# Binder design against SEC14-like protein 4

The target is SEC14-like protein 4 from Rhipicephalinae.

Target sequence: MVGPDGDPQCRHKVNYGGRFEEPESCSLFDEKDARQQTIGRRERWELPINVVMPGALLIWRFQTNAGDVAFGLRMLSGRSLVPVQRLKACSQTPQEGSWQCDAPGTYVLEFDNTYSWLNGKTLAYVVNVLAPEEIS

Starting minibinder sequence: MKKKLYNLILTVRNKKGNEYIHQIPYPESEENRKIEKKSKKELKEVGREVLKIIRKGKEFEILDAELEWFLVN

The two are predicted to dock like this:
């Protein structure tokens, strides 16, 4: 099993396969399967996801500990799929989303805190990729 | 020339009573442009089809569906 590629020190941050568990509580910070990432003031964090099969479904869920973060989705090549937008309620309610991947490649989830001069954010997140045969 | 990106915003409650937001972007295309004309009930059905795949038959309730769009390059 090979993790997300393009990073020689790659660690799996993605669940490959057909599991995207129901939220067990109203806070993603209480979920055992969620990972956490600190994003400093004036910083951006990018999470690359390698998608091998066309037709796969990329699924994410995230929440900040406090305050908001801006979120977007692009290809590694730079092509924007979902432009970066601030999510004002992302600390209050977990934010999910999905993208139908027509093409293989590296999809990059962008978490942008560059507009925040004083406050870092901690992000809890889960990402999954469902192969086309797992969808039917 | 600018294009639309449609964003379907679902408010969802699972069996345990937890609420969350699920967003589904749709790039502009001949097929996806039809989403502009859909009623809230129809938007819920579009969202339900995607959530069925993600939830694998687990019970959920769509409390609301809203459509927005952005102009993108």
């Amino acid at each position: 099993m090979v993790g997300p590629d393009g990073d020689p020190q790659c660690r799996h941050k993605v669940n490959y396969g057909g599991r995207f568990e129901e939220p067990e509580s109203c806070s993603l910070f209480d979920e055992k399967d969620a990972r956490q990432q600190t994003i400093g003031r004036r910083e951006r964090w990018e999470l690359p996801i390698n998608v091998v099969m066309p037709g796969a479904l990329l699924i994410w869920r995230f929440q900040t500990n406090a305050g908001d973060v801006a979120f977007g989705l692009r290809m590694l090549s730079g092509r924007s799929l979902v432009p970066v937008q601030r999510l004002k309620a992302c600390s209050q309610t977990p934010q999910e989303g999905s993208w139908q991947c027509d093409a293989p490649g590296t999809y990059v989830l962008e978490f942008d805190n560059t507009y925040s001069w004083l406050n870092g954010k901690t992000l809890a997140y889960v990402v999954n990729v469902l192969a086309p045969e797992e969808i039917s | 020339m600018k294009k639309k990106l449609y964003n379907l915003i679902l408010t969802v409650r699972n069996k345990k009573g937890n609420e969350y937001i699920h967003q589904i972007p749709y790039p502009e295309s001949e097929e996806n442009r039809k989403i502009e004309k859909k009623s809230k009930k129809e938007l819920k059905e579009v969202g339900r089809e995607v959530l069925k795949i993600i939830r694998k038959g687990k019970e959920f309730e769509i409390l609301d569906a809203e459509l927005e769009w952005f102009l993108v390059n």

All structures and binding effects described here are computed rather than measured.

## Helix 2 and the binder's strands

Briefly, what does I54S, in the binder's second helix, do to binding?

Result: It greatly impairs predicted binding. I54 rests against target F20, L57 and I59, whereas the serine candidate cannot be placed reliably on the target. A small polar side chain probably leaves this hydrophobic patch poorly covered. The starting design remains the current lead.

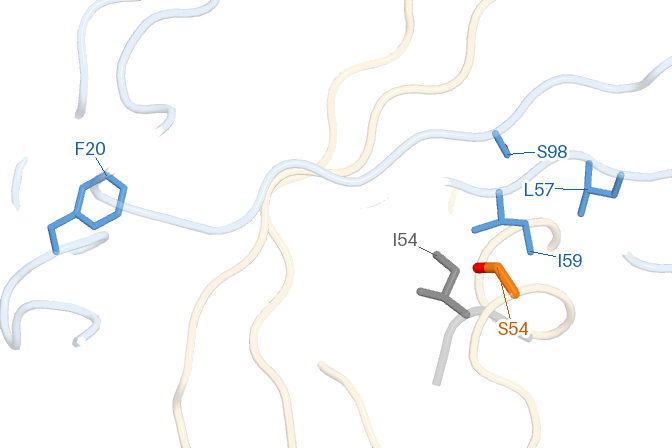
I54S beside target F20, L57 and I59, with the old side chain gray, the new one orange and target residues blue. The close-ups each come from a single predicted structure, whose polar contacts are dashed; the text goes by what most predictions agree on, which may be fewer bonds.

Is binding worse or better with K16Y in a loop, P25W in strand 2 and I54W in helix 2 together?

Result: Worse, by prediction. Binder Y16 lies against target E22, P23 and E24, where lysine only grazes the last two. Binder W25 keeps proline's contacts with target V82 and W99, adding W60 and a backbone hydrogen bond with S98. Binder W54 trades target L57 for R61 and E96 and gains a backbone bond with F20. The added contacts do not explain the loss, and no single change can be blamed.

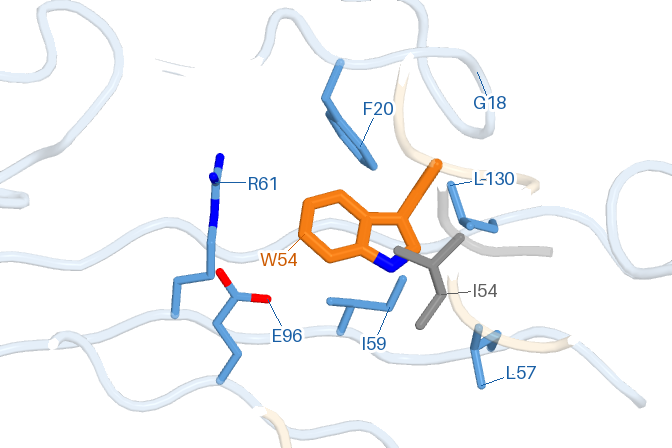
I54W with target F20, L57, I59, R61 and E96.

Is there any binding penalty from E19M, in strand 2?

Result: None; the prediction is a bonus. Glutamate and methionine both merely brush target T93 and P94, so local contacts explain little. Elsewhere, binder K16 gains a salt bridge with target E24, and shedding a negative charge may suit a site rich in glutamates. This candidate becomes the current lead.

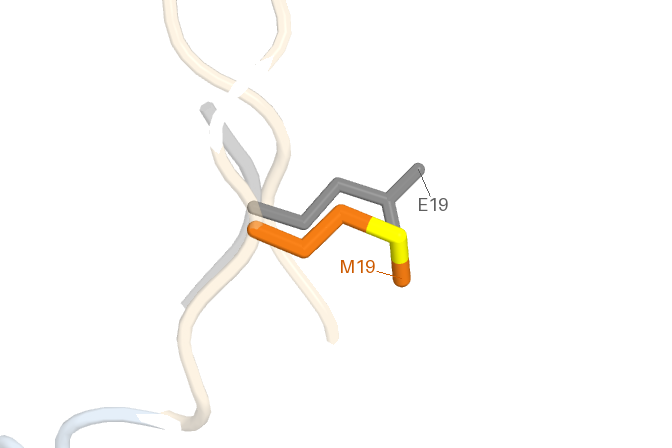
E19M, with no target residue near enough to be drawn.

Imagine a candidate that differs from the current lead only by F70H, in strand 3. How does its affinity compare?

Result: Its computed affinity is lower. F70 lies against target P83 and Q85, while histidine retains only P83. The larger, less polar phenyl ring seems to cover this loop better, and F70 stays.

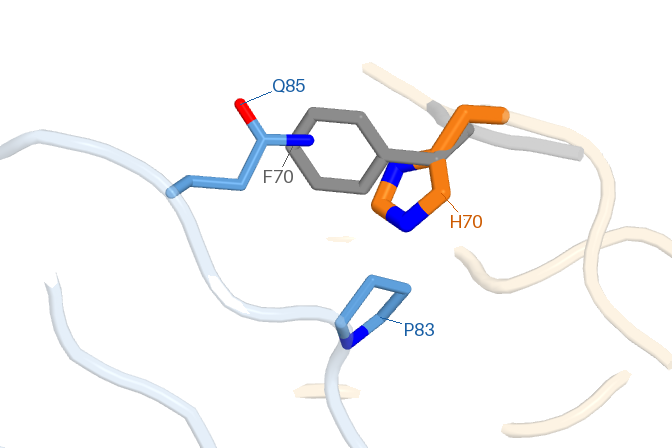
F70H next to target P83 and Q85.

## Strands 1 and 2

Suppose Q23Y is introduced in strand 2. What happens to binding?

Result: Predicted binding stays about where it is. Both residues form backbone hydrogen bonds with target E96 and S98, as neighboring strands do in a sheet. Tyrosine also touches target L87 and Q95 and hydrogen-bonds to the latter, with no evident net benefit. The current lead keeps Q23.

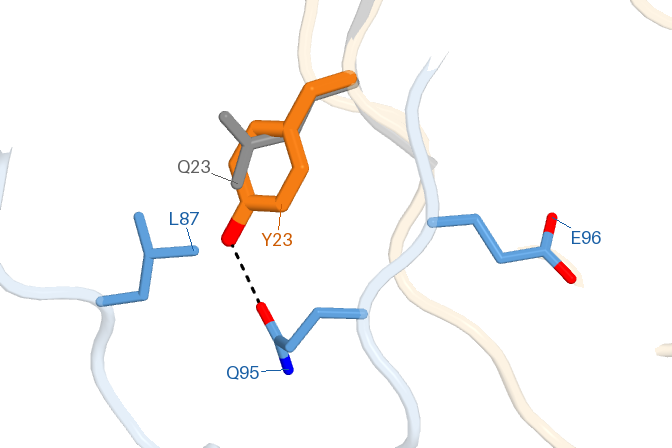
Q23Y with target L87, Q95 and E96.

Is the candidate with H22E, also in strand 2, a stronger binder than the current lead?

Result: No, it is predicted to be far weaker. Binder H22 hydrogen-bonds to target E96 and S98 and sits against E96 and G97. With glutamate, no dependable bound arrangement emerges. A likely reason is the loss of histidine's particular fit, perhaps compounded by repulsion from target E96.

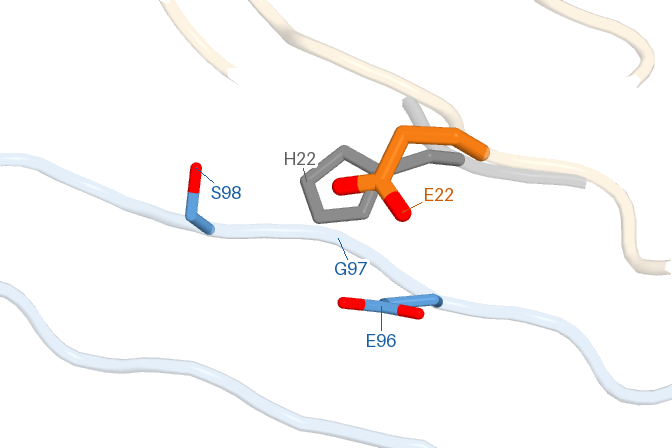
H22E beside target E96, G97 and S98.

In short, how does L5F, in strand 1, affect binding?

Result: It impairs modelled binding. Leucine contacts target V82, and phenylalanine reaches P83 as well. However, binder H22 and Q23 both lose their hydrogen bonds to target S98, which suggests that the bulkier ring disturbs the strand pairing. L5 is retained.

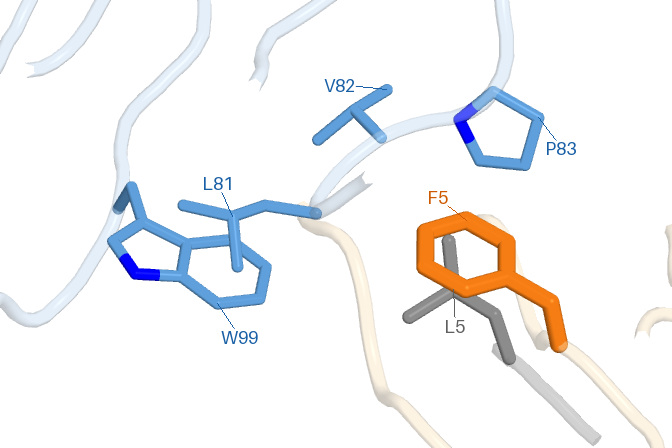
L5F among target L81, V82, P83 and W99.

## The loop after helix 2 and the paired strand

Does R55H, in the loop after helix 2, make binding worse or better?

Result: Better, according to the prediction. Arginine forms salt bridges with target E22 and E96 but lies near the like-charged target R61. Histidine still touches target E22, hydrogen-bonds to E96, and settles against F20 while bonding to its backbone.

Elsewhere, binder N18 moves its hydrogen bond from the backbone of target S25 to that of E24, and binder N14 loses its bond to target E22. A compact, mostly neutral ring plausibly relieves repulsion while preserving polar contacts. R55H joins E19M in the current lead.

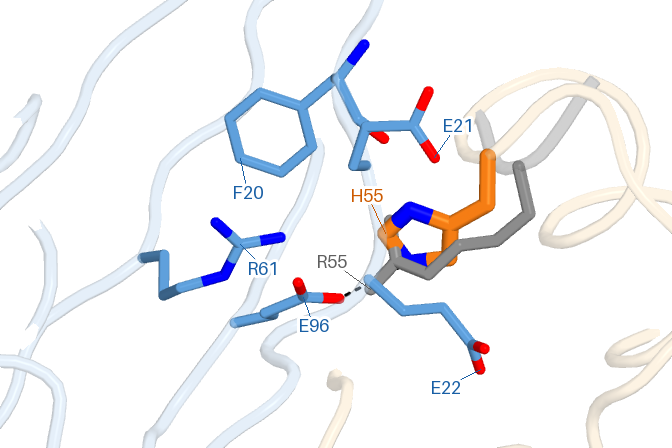
R55H with target F20, E22, R61 and E96.

Does Q23T, in strand 2, carry any binding penalty?

Result: Yes, a large predicted penalty. Threonine keeps the backbone bond with target E96 but loses the one with S98, and binder Y20 loses its hydrogen bond to target E22. Unlike glutamine and the tolerated tyrosine, threonine branches next to the backbone, which may unsettle the pairing in this candidate.

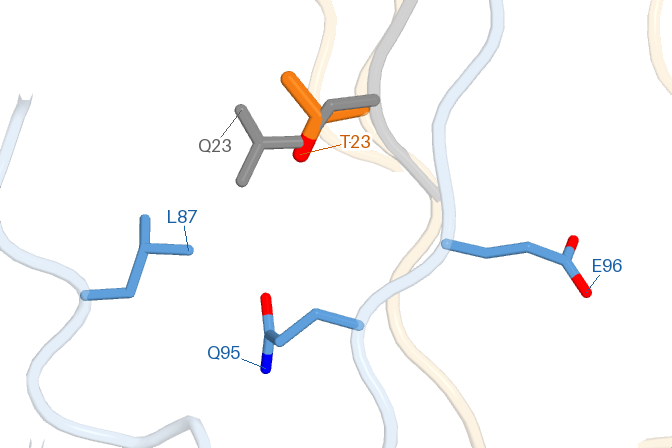
Q23T near target L87, Q95 and E96.

Picture the current lead with only K56Q changed, in the loop after helix 2. How does its affinity compare?

Result: Its expected affinity is lower. K56 hydrogen-bonds to the backbone of target E134, which glutamine hardly reaches. The bonds from binder Y20 to target E22 and from binder H55 to target F20 also disappear. Lysine's length and charge may help hold this loop in place, and it stays.

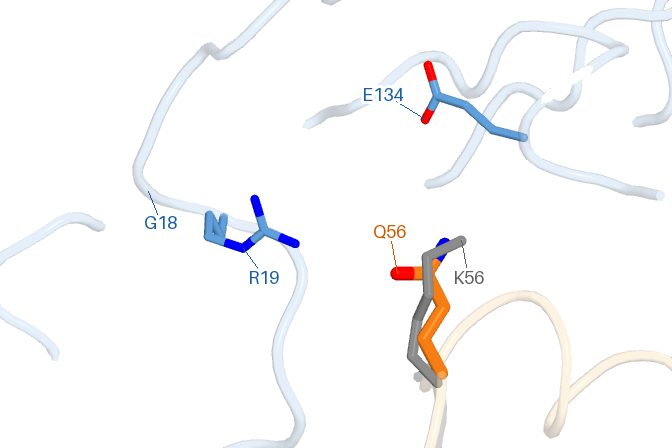
K56Q with target G18, R19 and E134.

If H22L is introduced in strand 2, what happens to binding?

Result: Predicted binding decreases sharply, and no trustworthy complex is found. Leucine's side chain cannot replace histidine's hydrogen bonds to target E96 and S98. Since a neutral replacement fares badly too, repulsion alone is unlikely to explain this position's sensitivity.

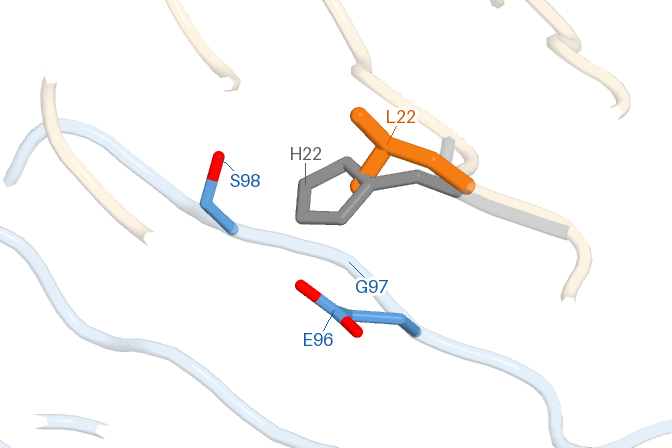
H22L beside target E96, G97 and S98.

Is a candidate combining V12R in strand 1, K16N in the following loop and H22K in strand 2 stronger than the current lead?

Result: No, it is computed to be much weaker, with no reliable placement on the target. In the current lead, V12 only skims target E22, K16 forms a salt bridge with target E24, and H22 bonds to target E96 and S98. Losing H22 is a plausible cause given the earlier candidates, but the three effects cannot be separated.

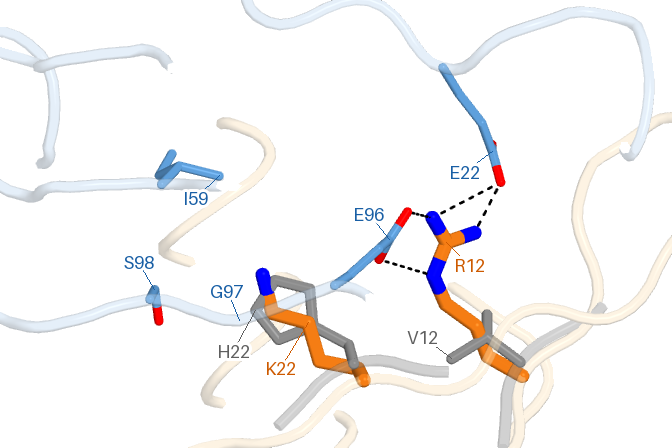
H22K and V12R with target E22, I59, E96, G97 and S98.

## The surface around target W99 and other flanking contacts

Briefly, what do M19I and P27F in strand 2, together with K58A in the loop after helix 2, do to binding?

Result: They improve predicted binding. Binder F27 keeps proline's contact with target W99 and adds L81. Binder A58 rests on target E22, whereas K58 has no consistent partner in the current lead. Position 19 still only brushes target T93 and P94.

Wider hydrophobic coverage may contribute, although no change is isolated, and the gain comes despite binder K3 approaching the like-charged target R79. All three changes enter the current lead.

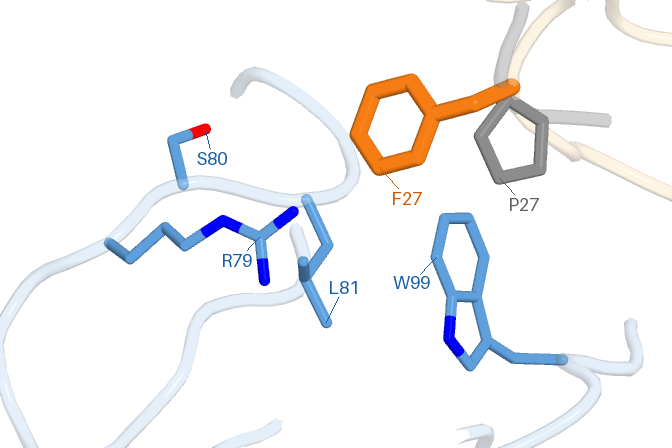
P27F with target R79, S80, L81 and W99.

Is binding worse or better with P25H, in strand 2?

Result: Far worse, as modelled. Histidine touches target V82 and W99 just as proline does, but binder V72 loses contact with target P83. That hardly accounts for so large a drop. Proline's compact, rigid ring may help set the local shape, and P25 is kept.

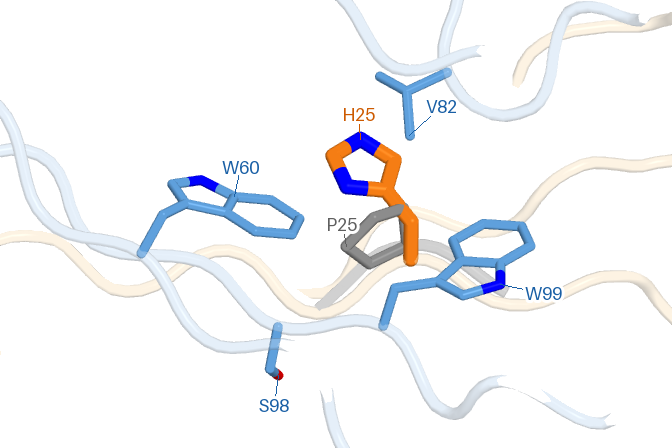
P25H among target W60, V82, S98 and W99.

Is there any binding penalty from combining Q23T, P25H and F27P along strand 2?

Result: Yes, a penalty is predicted. Binder T23 here keeps both backbone bonds with target E96 and S98, and binder H25 adds target W60 to V82 and W99. Restoring binder P27 gives up target L81, while binder K3 no longer sits near target R79. The loss is milder than with Q23T or P25H alone, so these effects appear to depend on their surroundings.

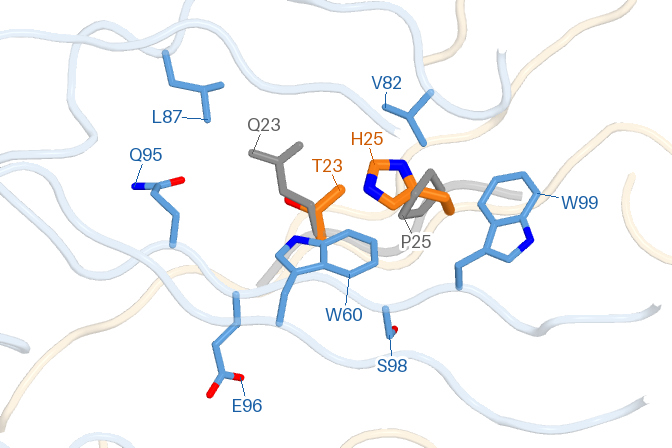
P25H and Q23T with target W60, V82, E96, S98 and W99.

Imagine the current lead with K56Y and F60Y in the loop after helix 2, plus F70L in strand 3. How does its affinity compare?

Result: Its predicted affinity is far lower, and its position on the target is uncertain. The changes replace K56, which bonds to target E134, F60, which grazes target E22, and F70, which lies on target Q85. Earlier losses at binder positions 56 and 70 make both suspects, without settling the cause.

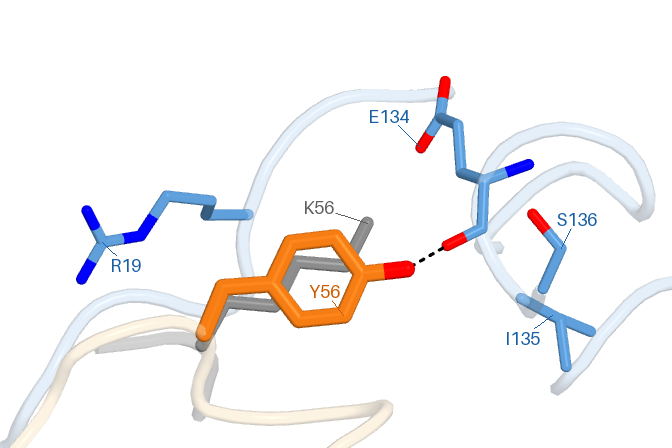
K56Y near target R19, E134, I135 and S136.

Suppose P25Y is introduced in strand 2. What happens to binding?

Result: Computed binding decreases. Tyrosine retains target V82 and W99, reaches W60 and adds a backbone bond with S98, so the contacts do not explain the decline. Every candidate with an aromatic residue here loses ground, consistent with proline's shape mattering more than extra contact.

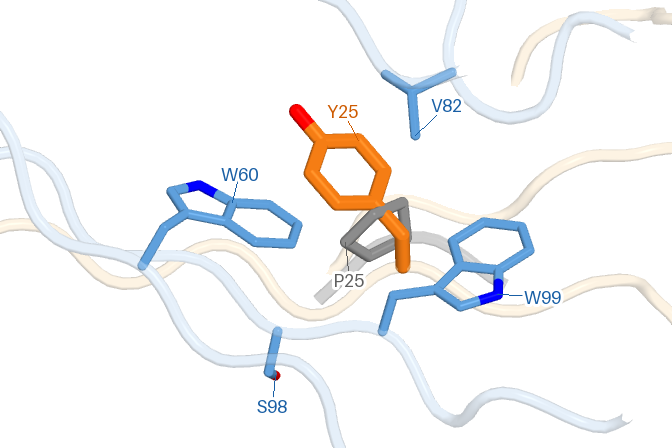
P25Y with target W60, V82, S98 and W99.

## The whole interface

The best design is the candidate that adds M19I, P27F and K58A. It differs from the start by E19I, P27F, R55H and K58A, is predicted to bind far better, and has a confidently modelled interface.

Final sequence: MKKKLYNLILTVRNKKGNIYIHQIPYFESEENRKIEKKSKKELKEVGREVLKIIHKGAEFEILDAELEWFLVN

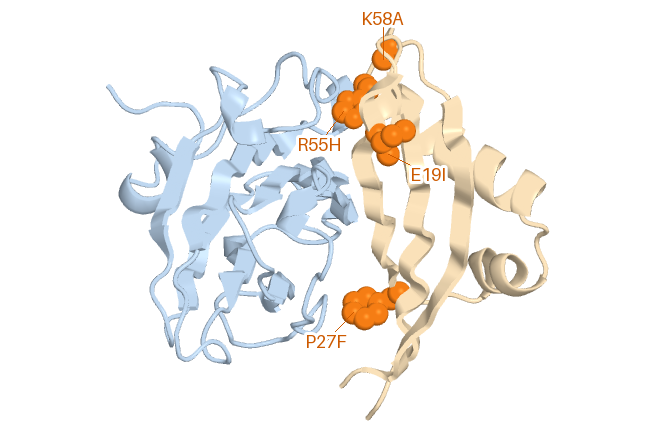
The final complex, with the target pale blue, the binder pale orange and side chains that differ from the start as orange spheres.

The predictions favor a binder strand whose I21 and Q23 pair, backbone to backbone, with target P94, E96 and S98. Between them, binder position 22 is best left as histidine, which supplies side-chain hydrogen bonds. Position 23 accepts glutamine or tyrosine, while threonine is disfavored.

Around this strand, they favor nonpolar binder side chains of fitting size: I54 on target L57 and I59, P25 on target V82 and W99, F70 on target Q85, and leucine over phenylalanine at position 5. In the loop after helix 2, they prefer histidine to arginine at 55, near target R61, and lysine at 56 to reach target E134. Methionine is favored over glutamate at binder position 19, while I19, F27 and A58 are supported only as a group.

The predictions argue against replacing binder H22, putting serine at 54, giving up K56 or F70, or exchanging P25 for an aromatic ring, even when that ring touches more of the target.